Edits to a minibinder against a Bacillota GNAT acetyltransferase

The target was a putative GNAT family acetyltransferase from Bacillota, possibly one domain of the full protein.

Target sequence: MEYEIKELKLQDLDTLINKYIIYYNDEGGRWTYTLAKIRLEQNFLTPSFYGVGLYDKSELLGFAIGCFKQYDDLLIYYLEEILVFKEYQNKGLGTKLLQELESLVKKQGAEKINLSTTNEKKHQKFYSRLGFEKSDFLVPMLKKI

Starting binder sequence: MSKEEMLEEADKLIIAFTRVARENGKPTELQVKLYGVYDQLEDEEDPEKARELYEEFLRVLAEAVEEPNQ

Predicted starting complex, target first:
């Protein structure tokens, strides 16, 4: 079976919305089409957006979306979300998607990939075995308002 | 070996293998299979099935190490 990575364009948004809703609502979410469109479309409209889909022929199996941020001495790709849809999990596809994304953003000049992940051990181990490290420089902060 | 010990060893092996195998960022079919067996081991709750998956992981890894480079 030959899986392909293809760049996501705005015309792919409706397919992505529909699969996004199915995945998250099956896990207890309450996504509507309107909310998911807002969530996903804002990424495509972000300056320097770059996203890829993982395909088996015409079937979308998963995706990764993010954007490039330019600094004075380096370019960083900020991964906003990466997901393999439930029926395609446990086939090594999350690892494949992230490895190919890394190569693609590197070819575009990125020297780092930054992301935030949950404090769940499984998610942290996934990124760690692929070479991600906790940042000693940046920490997330929040304030309820 | 416990599942935790099997995953710990598999993690070390994946990290070492990935460093060697990452030449162009596109994994081979055998490499994707290796990662899939790891994923299945991680989710397996039955100790006997977990041990069978770990043995399969080691077999697939041995094959992946022997692949000619592209």

All structures and binding changes described here were predicted by computer, and none was measured.

Round 1 tried D39Q+E42Y on the starting design, the first parent. In the binder's second helix, D39 lay against target N90 and hydrogen-bonded to the backbone of target G92, while E42 rested on target K122. Binding under the pair was predicted to be severely impaired. The variant could not be placed reliably, so it was unclear whether lost negative charge or added bulk mattered more.

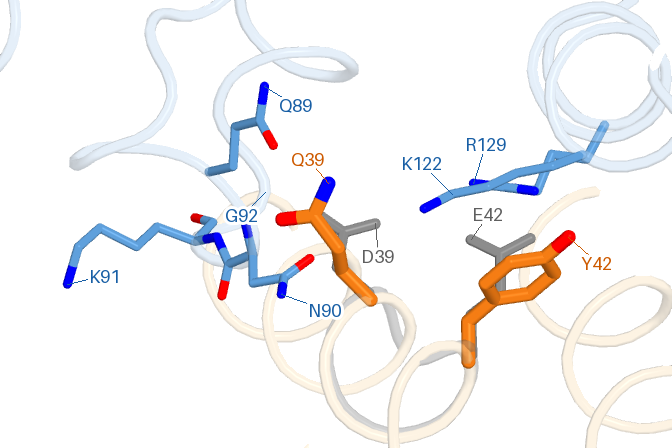
D39Q+E42Y overlaid on the parent's pose near target N90, G92 and K122, with old side chains gray, new ones orange and target residues blue. Dashes in these pictures mark polar contacts in a single prediction; the text follows the consensus of the predictions, so the two can differ.

Round 2 made Y35S+D43N in the same helix. Y35 covered target G92, T95 and Q99 and hydrogen-bonded to the last, while D43 had a hydrogen bond to target N90 and a salt bridge to target K122. Compared with the parent, the pair was predicted to reduce affinity greatly. S35 reached only T95, and N43 kept the hydrogen bond without the salt bridge. The binder shifted, gaining contacts with target Q99 and R129 while its loop lost others with target K96 and E100. Losing both a ring and a charge probably unseated it.

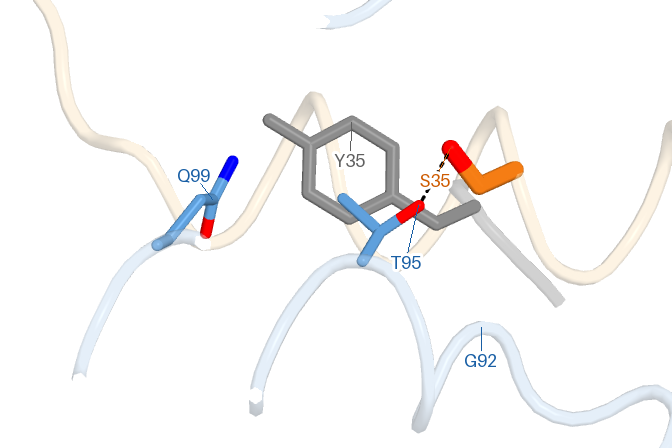
Y35S with target G92, T95 and Q99.

Round 3 combined R22K+E42G. R22, in the binder's first helix, formed a salt bridge with target E102, and E42 touched target K122. In predicted binding, this was a long step backward from the parent. No trustworthy complex emerged. Lysine keeps the charge but has less reach than arginine, and glycine tends to weaken helices, so either edit could have been responsible.

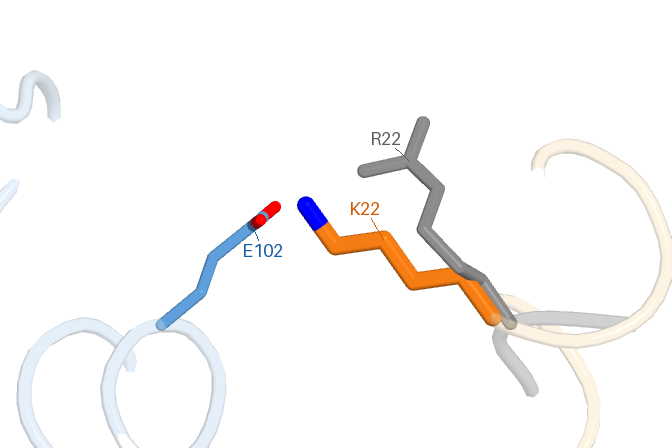
R22K overlaid on the parent's pose beside target E102.

Round 4 looked at K26E+D39A. The binder's loop residue K26 lay along target E100, and D39 engaged target N90 and G92. The prediction was much weaker binding. The binder's position was left uncertain, but the chemistry suggested two costs: an acid next to E100, and an alanine side chain unable to hydrogen-bond to G92.

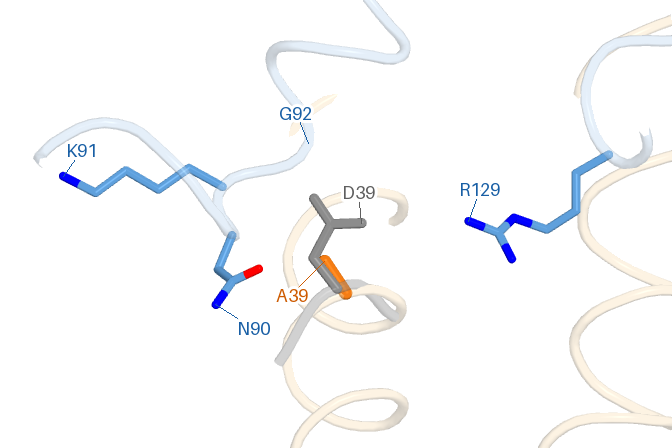
D39A near target N90, K91, G92 and R129.

Round 5 paired I15G+R22K in the first helix, where I15 leaned on target R129 and R22 bridged to target E102. The variant's modelled hold on the target was far weaker. It had no dependable placement. Glycine offered R129 no side chain to rest against, although R22K, shared with round 3, was also suspect.

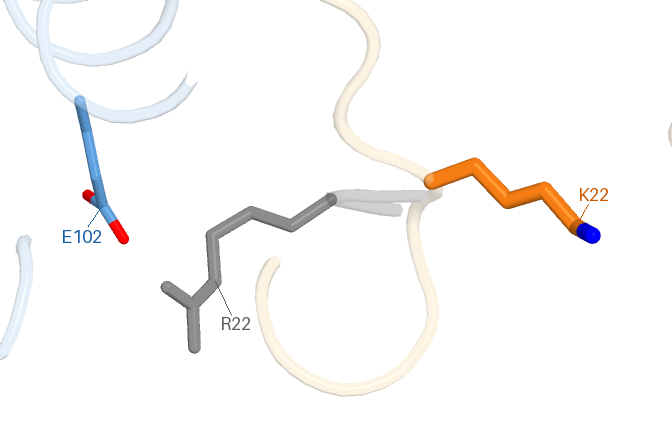
R22K superposed on the parent's pose next to target E102.

Round 6 tried I14L+I15T. Binder I14 only grazed target R129, whereas I15 sat against it. Binding under these edits was predicted to improve. Both L14 and T15 now contacted R129, suggesting that leucine's shape reached the arginine better while threonine retained enough bulk. The edits were not separated, and the pair became the parent.

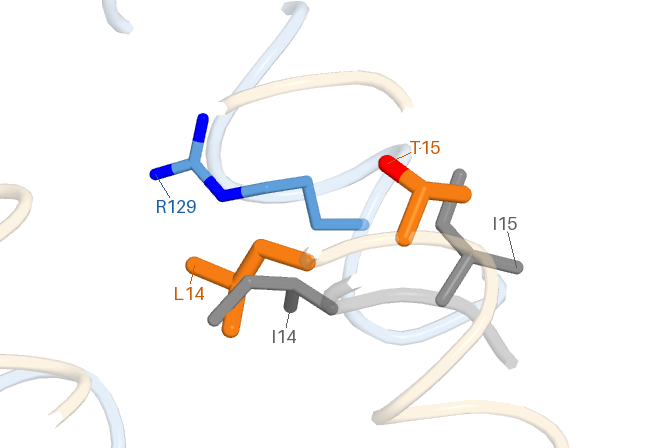
I14L+I15T around target R129.

Round 7 made R22K+G36R. R22 paired with target E102, and G36, in the second helix, skimmed the target's N90, K91 and G92 loop. Relative to the parent, the edits were predicted to cut affinity sharply. The model settled on no clear arrangement. Arginine may have been too large so near the loop, but R22K again confounded the reading.

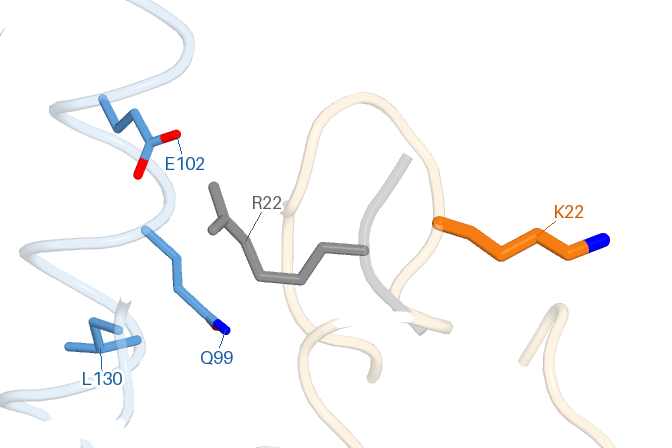
R22K overlaid on the parent's pose near target Q99, E102 and L130.

Round 8 combined N24D+E42D. N24, at the end of the first helix, by then only brushed target S103, and E42 lay against target K122. In terms of predicted binding, this was a major setback. No reliable interface was obtained. Possibly D42 was too short for K122, or D24 was unwelcome near the acidic target helix carrying E100 and E102.

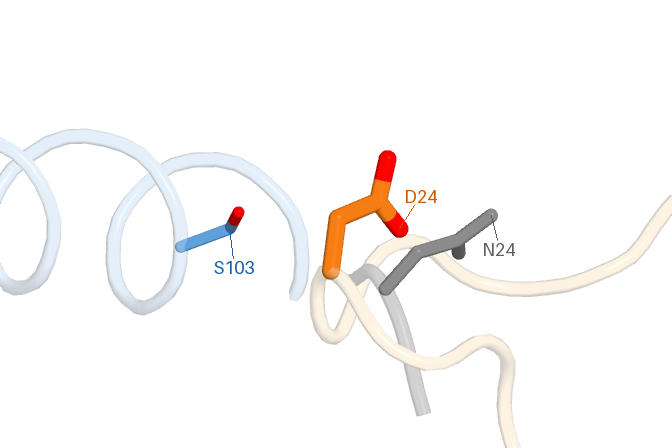
N24D superposed on the parent's pose beside target S103.

Round 9 looked at T18E+Y35F. T18, in the first helix, lightly touched target Q99 and R129, and Y35 lay across target G92, T95 and Q99. The predicted call was a large loss of binding. F35 kept the packing but lacked the hydroxyl for the hydrogen bond to Q99. E18 made only glancing contact with target T95, Q99, R129 and L130. The missing bond and a charge beside hydrophobic L130 were both plausible costs.

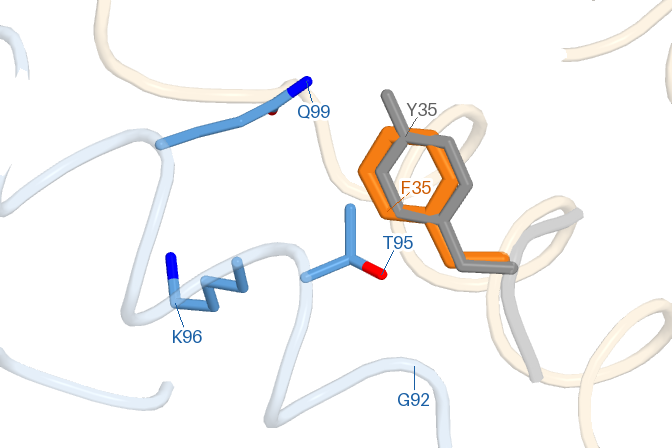
Y35F with target G92, T95, K96 and Q99.

Round 10 paired Q40H+D43E in the second helix. Q40 hydrogen-bonded to the backbone of target N90, and D43 engaged both N90 and target K122. The variant's hold was predicted to be weaker. H40 preserved the backbone bond and also rested on N90. E43 kept the salt bridge but lost its hydrogen bond to N90, suggesting that the shorter aspartate better suited both partners at once.

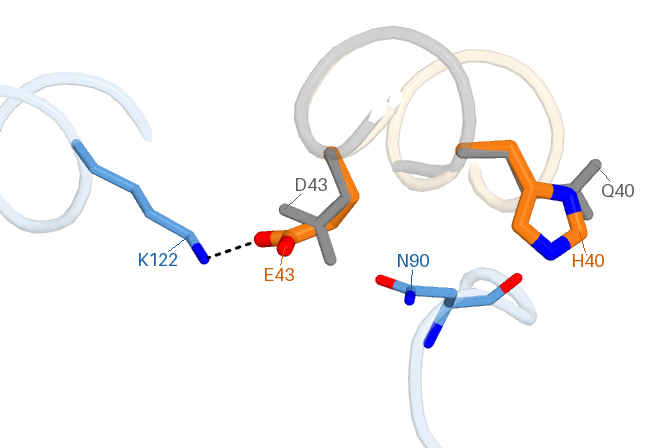
Q40H+D43E with target N90 and K122.

Round 11 tried T15D+P27Y. T15 touched target R129, and P27, in the binder's loop, nestled against target K96 and E100. Predicted binding under this pair was badly impaired. The complex could not be modelled with confidence. Tyrosine may have disturbed a turn shaped by proline, and aspartate may have packed poorly despite a charge complementary to R129.

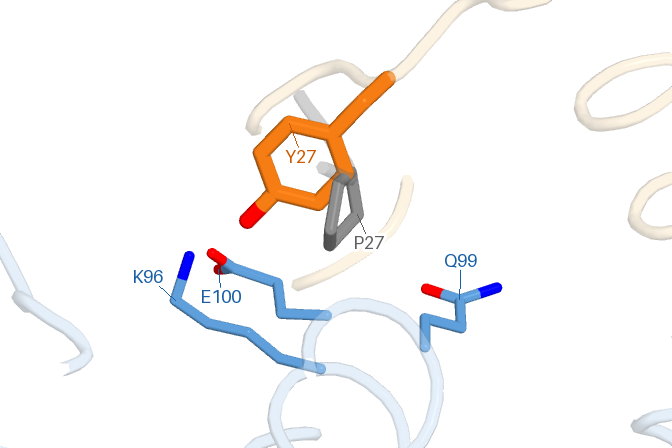
P27Y overlaid on the parent's pose near target K96, Q99 and E100.

Round 12 made Y35N+D39H. Y35 spanned target G92, T95 and Q99, and D39 met target N90 and the G92 backbone. Against the parent, these edits were predicted to lower affinity steeply. No convincing placement resulted. Removing the broad ring and the acid one helical turn away probably undermined the second helix's footing.

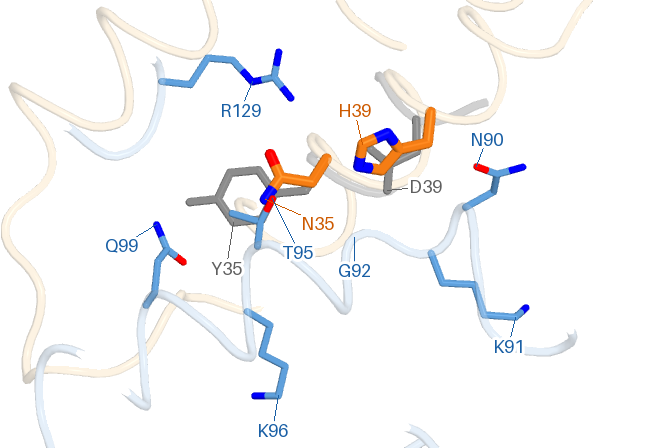
Y35N+D39H superposed on the parent's pose near target N90, G92, T95 and Q99.

Round 13 combined T18L+Y38F. T18 had only faint contact with target Q99 and R129, while Y38, in the second helix, lay against R129 and hydrogen-bonded to it. For predicted binding, this was an improvement over the parent. L18 fitted against target T95, R129 and L130, and F38 stayed on R129 without the hydrogen bond. Leucine probably filled space that threonine had left open, though neither edit was tested alone. Both were carried forward.

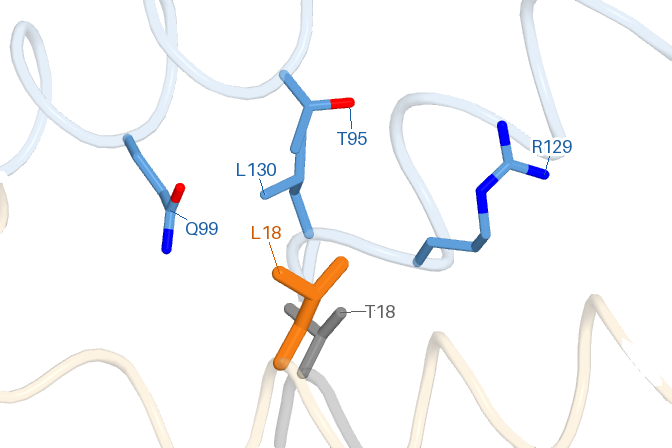
T18L among target T95, Q99, R129 and L130.

Round 14 looked at E8D+N24Q. Binder E8 had no consistent contact with the target, and N24 just reached target S103. The prediction was enhanced binding. D8 still had no regular partner, Q24 grazed target Q99, and binder R22 gained contact with target L130. The edited residues' own contacts did not explain the gain, which may have reflected a subtle settling of the first helix. This variant became the parent.

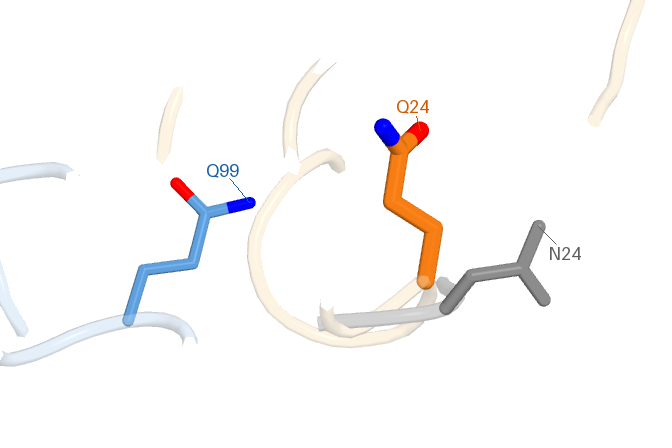
N24Q beside target Q99.

Round 15 paired R22E+D39Y. R22 bridged to target E102 and lay on target L130, while D39 engaged target N90 and G92. The variant's computed hold was much weaker. E22 now faced the like charge of E102. Y39 lost the G92 bond but touched target N90, F126 and R129, hydrogen-bonding to the arginine, with which binder E42 also formed a salt bridge. Meanwhile binder L14 and T15 left R129, and L18 left target T95. Repulsion and added bulk probably pried the first helix away.

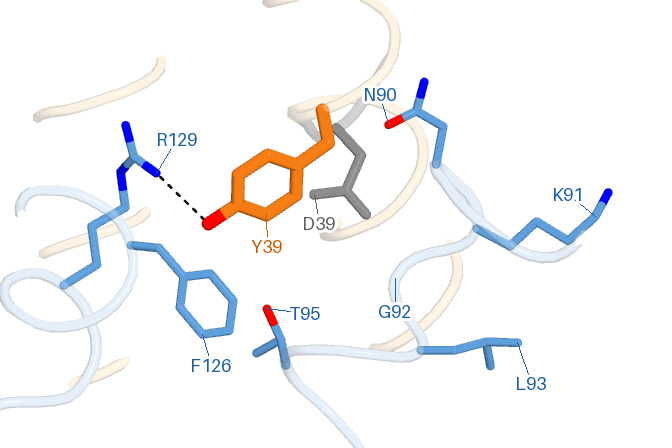
D39Y near target N90, G92, F126 and R129.

Round 16 tried D39Q+D43H. Both aspartates touched target N90, with D39 also bonding to the target's G92 backbone and D43 bridging to target K122. Binding under the pair was predicted to suffer greatly. Q39 reproduced the aspartate's contacts, but H43 only skimmed N90 and K122. Binder D11 and L18 lost contact with target R129, and L18 with target T95, despite new contacts at target G92 and Q99. The lost D43 bonds were a likely cost, though the charge removed at position 39 may also have mattered.

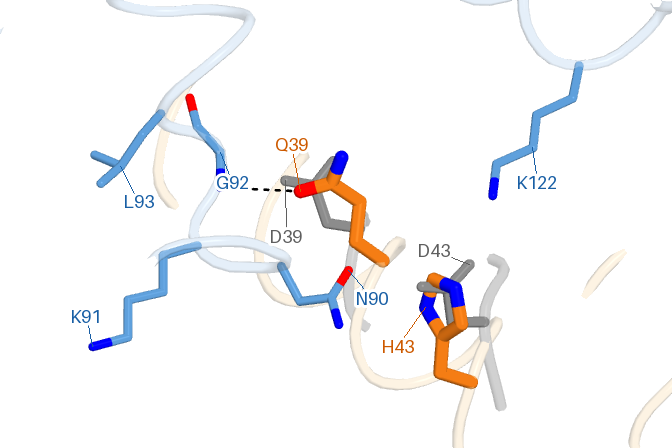
D39Q+D43H near target N90, K91, G92 and K122.

Round 17 made G36D+E42Q. Binder G36 sat just off the target's N90 to G92 loop, and E42 touched target K122. Compared with the parent, the edits were predicted to weaken affinity drastically. The binder's placement was unresolved. Together with round 7, this hinted that position 36 had little room for a side chain, although neutralizing E42 beside a lysine was another possible cause.

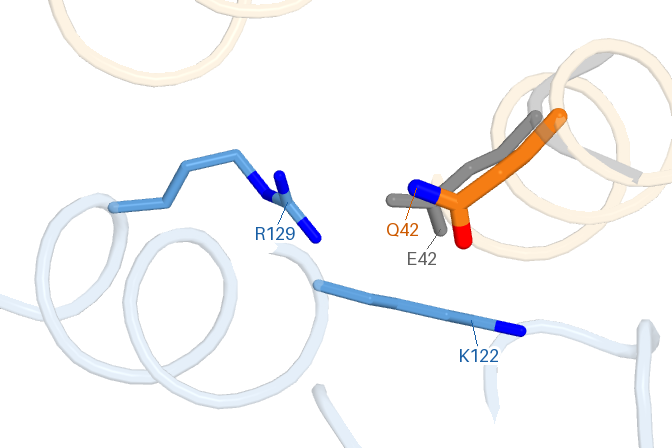
E42Q overlaid on the parent's pose near target K122 and R129.

Round 18 combined D11S+L18I in the first helix. D11 lay against target R129 and formed a salt bridge with it, and L18 contacted target T95, R129 and L130. In predicted binding, the pair fell far behind the parent. No credible complex was found. Serine could not supply the salt bridge, and isoleucine, branching nearer the backbone, may have fitted less well than leucine.

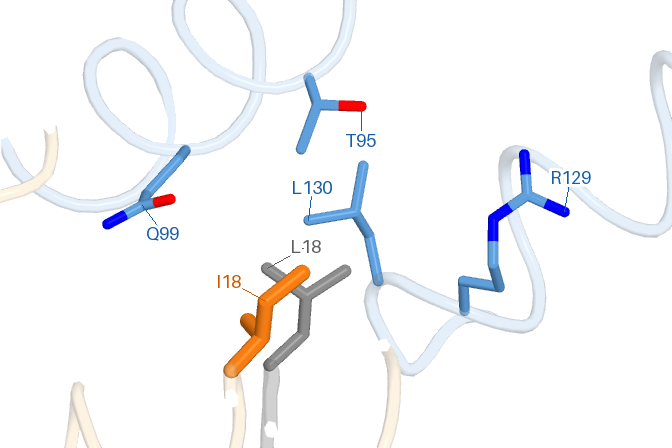
L18I superposed on the parent's pose among target T95, Q99, R129 and L130.

The best design was the round 14 variant, carrying E8D+I14L+I15T+T18L+N24Q+Y38F. It was predicted to bind far better than the starting design, with a confidently modelled interface.

Final binder sequence: MSKEEMLDEADKLLTAFLRVAREQGKPTELQVKLYGVFDQLEDEEDPEKARELYEEFLRVLAEAVEEPNQ

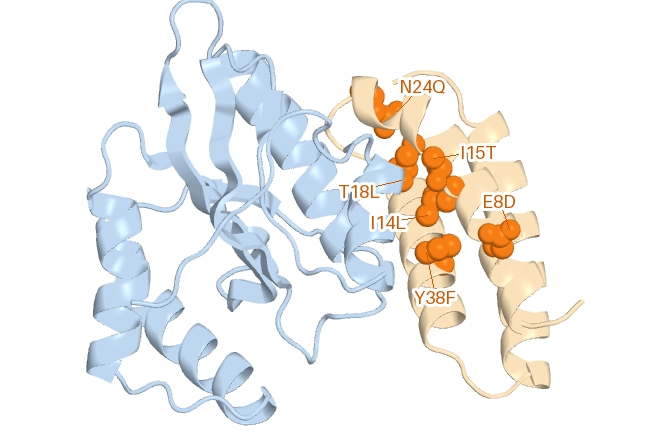
The final complex, with the target pale blue, the binder pale orange and side chains that differ from the start as orange spheres.

The predictions favored a binder that surrounded target R129 with an acid at position 11, leucines at 14 and 18, threonine at 15 and an aromatic ring at 38, where the hydroxyl was dispensable. L18 also reached target T95 and L130, and R22 joined a salt bridge to target E102 with packing on L130. The binder's A21 and G25 backbone bonded to target Q99, its K26 and P27 covered target E100, and P27 and V32 met target K96.

Along the second helix, the predictions favored tyrosine at 35 for both ring and hydroxyl, glycine at 36, and polar D39, Q40, E42 and D43 facing target N90, G92 and K122. They argued against an acid opposite target E102, bulk at 36 or 39, and removing the acids near target K122 and R129. Even conservative swaps such as R22K, Y35F and D43E appeared only in variants predicted to bind less well. Because every edit came with a partner, these preferences remained inferences about individual positions.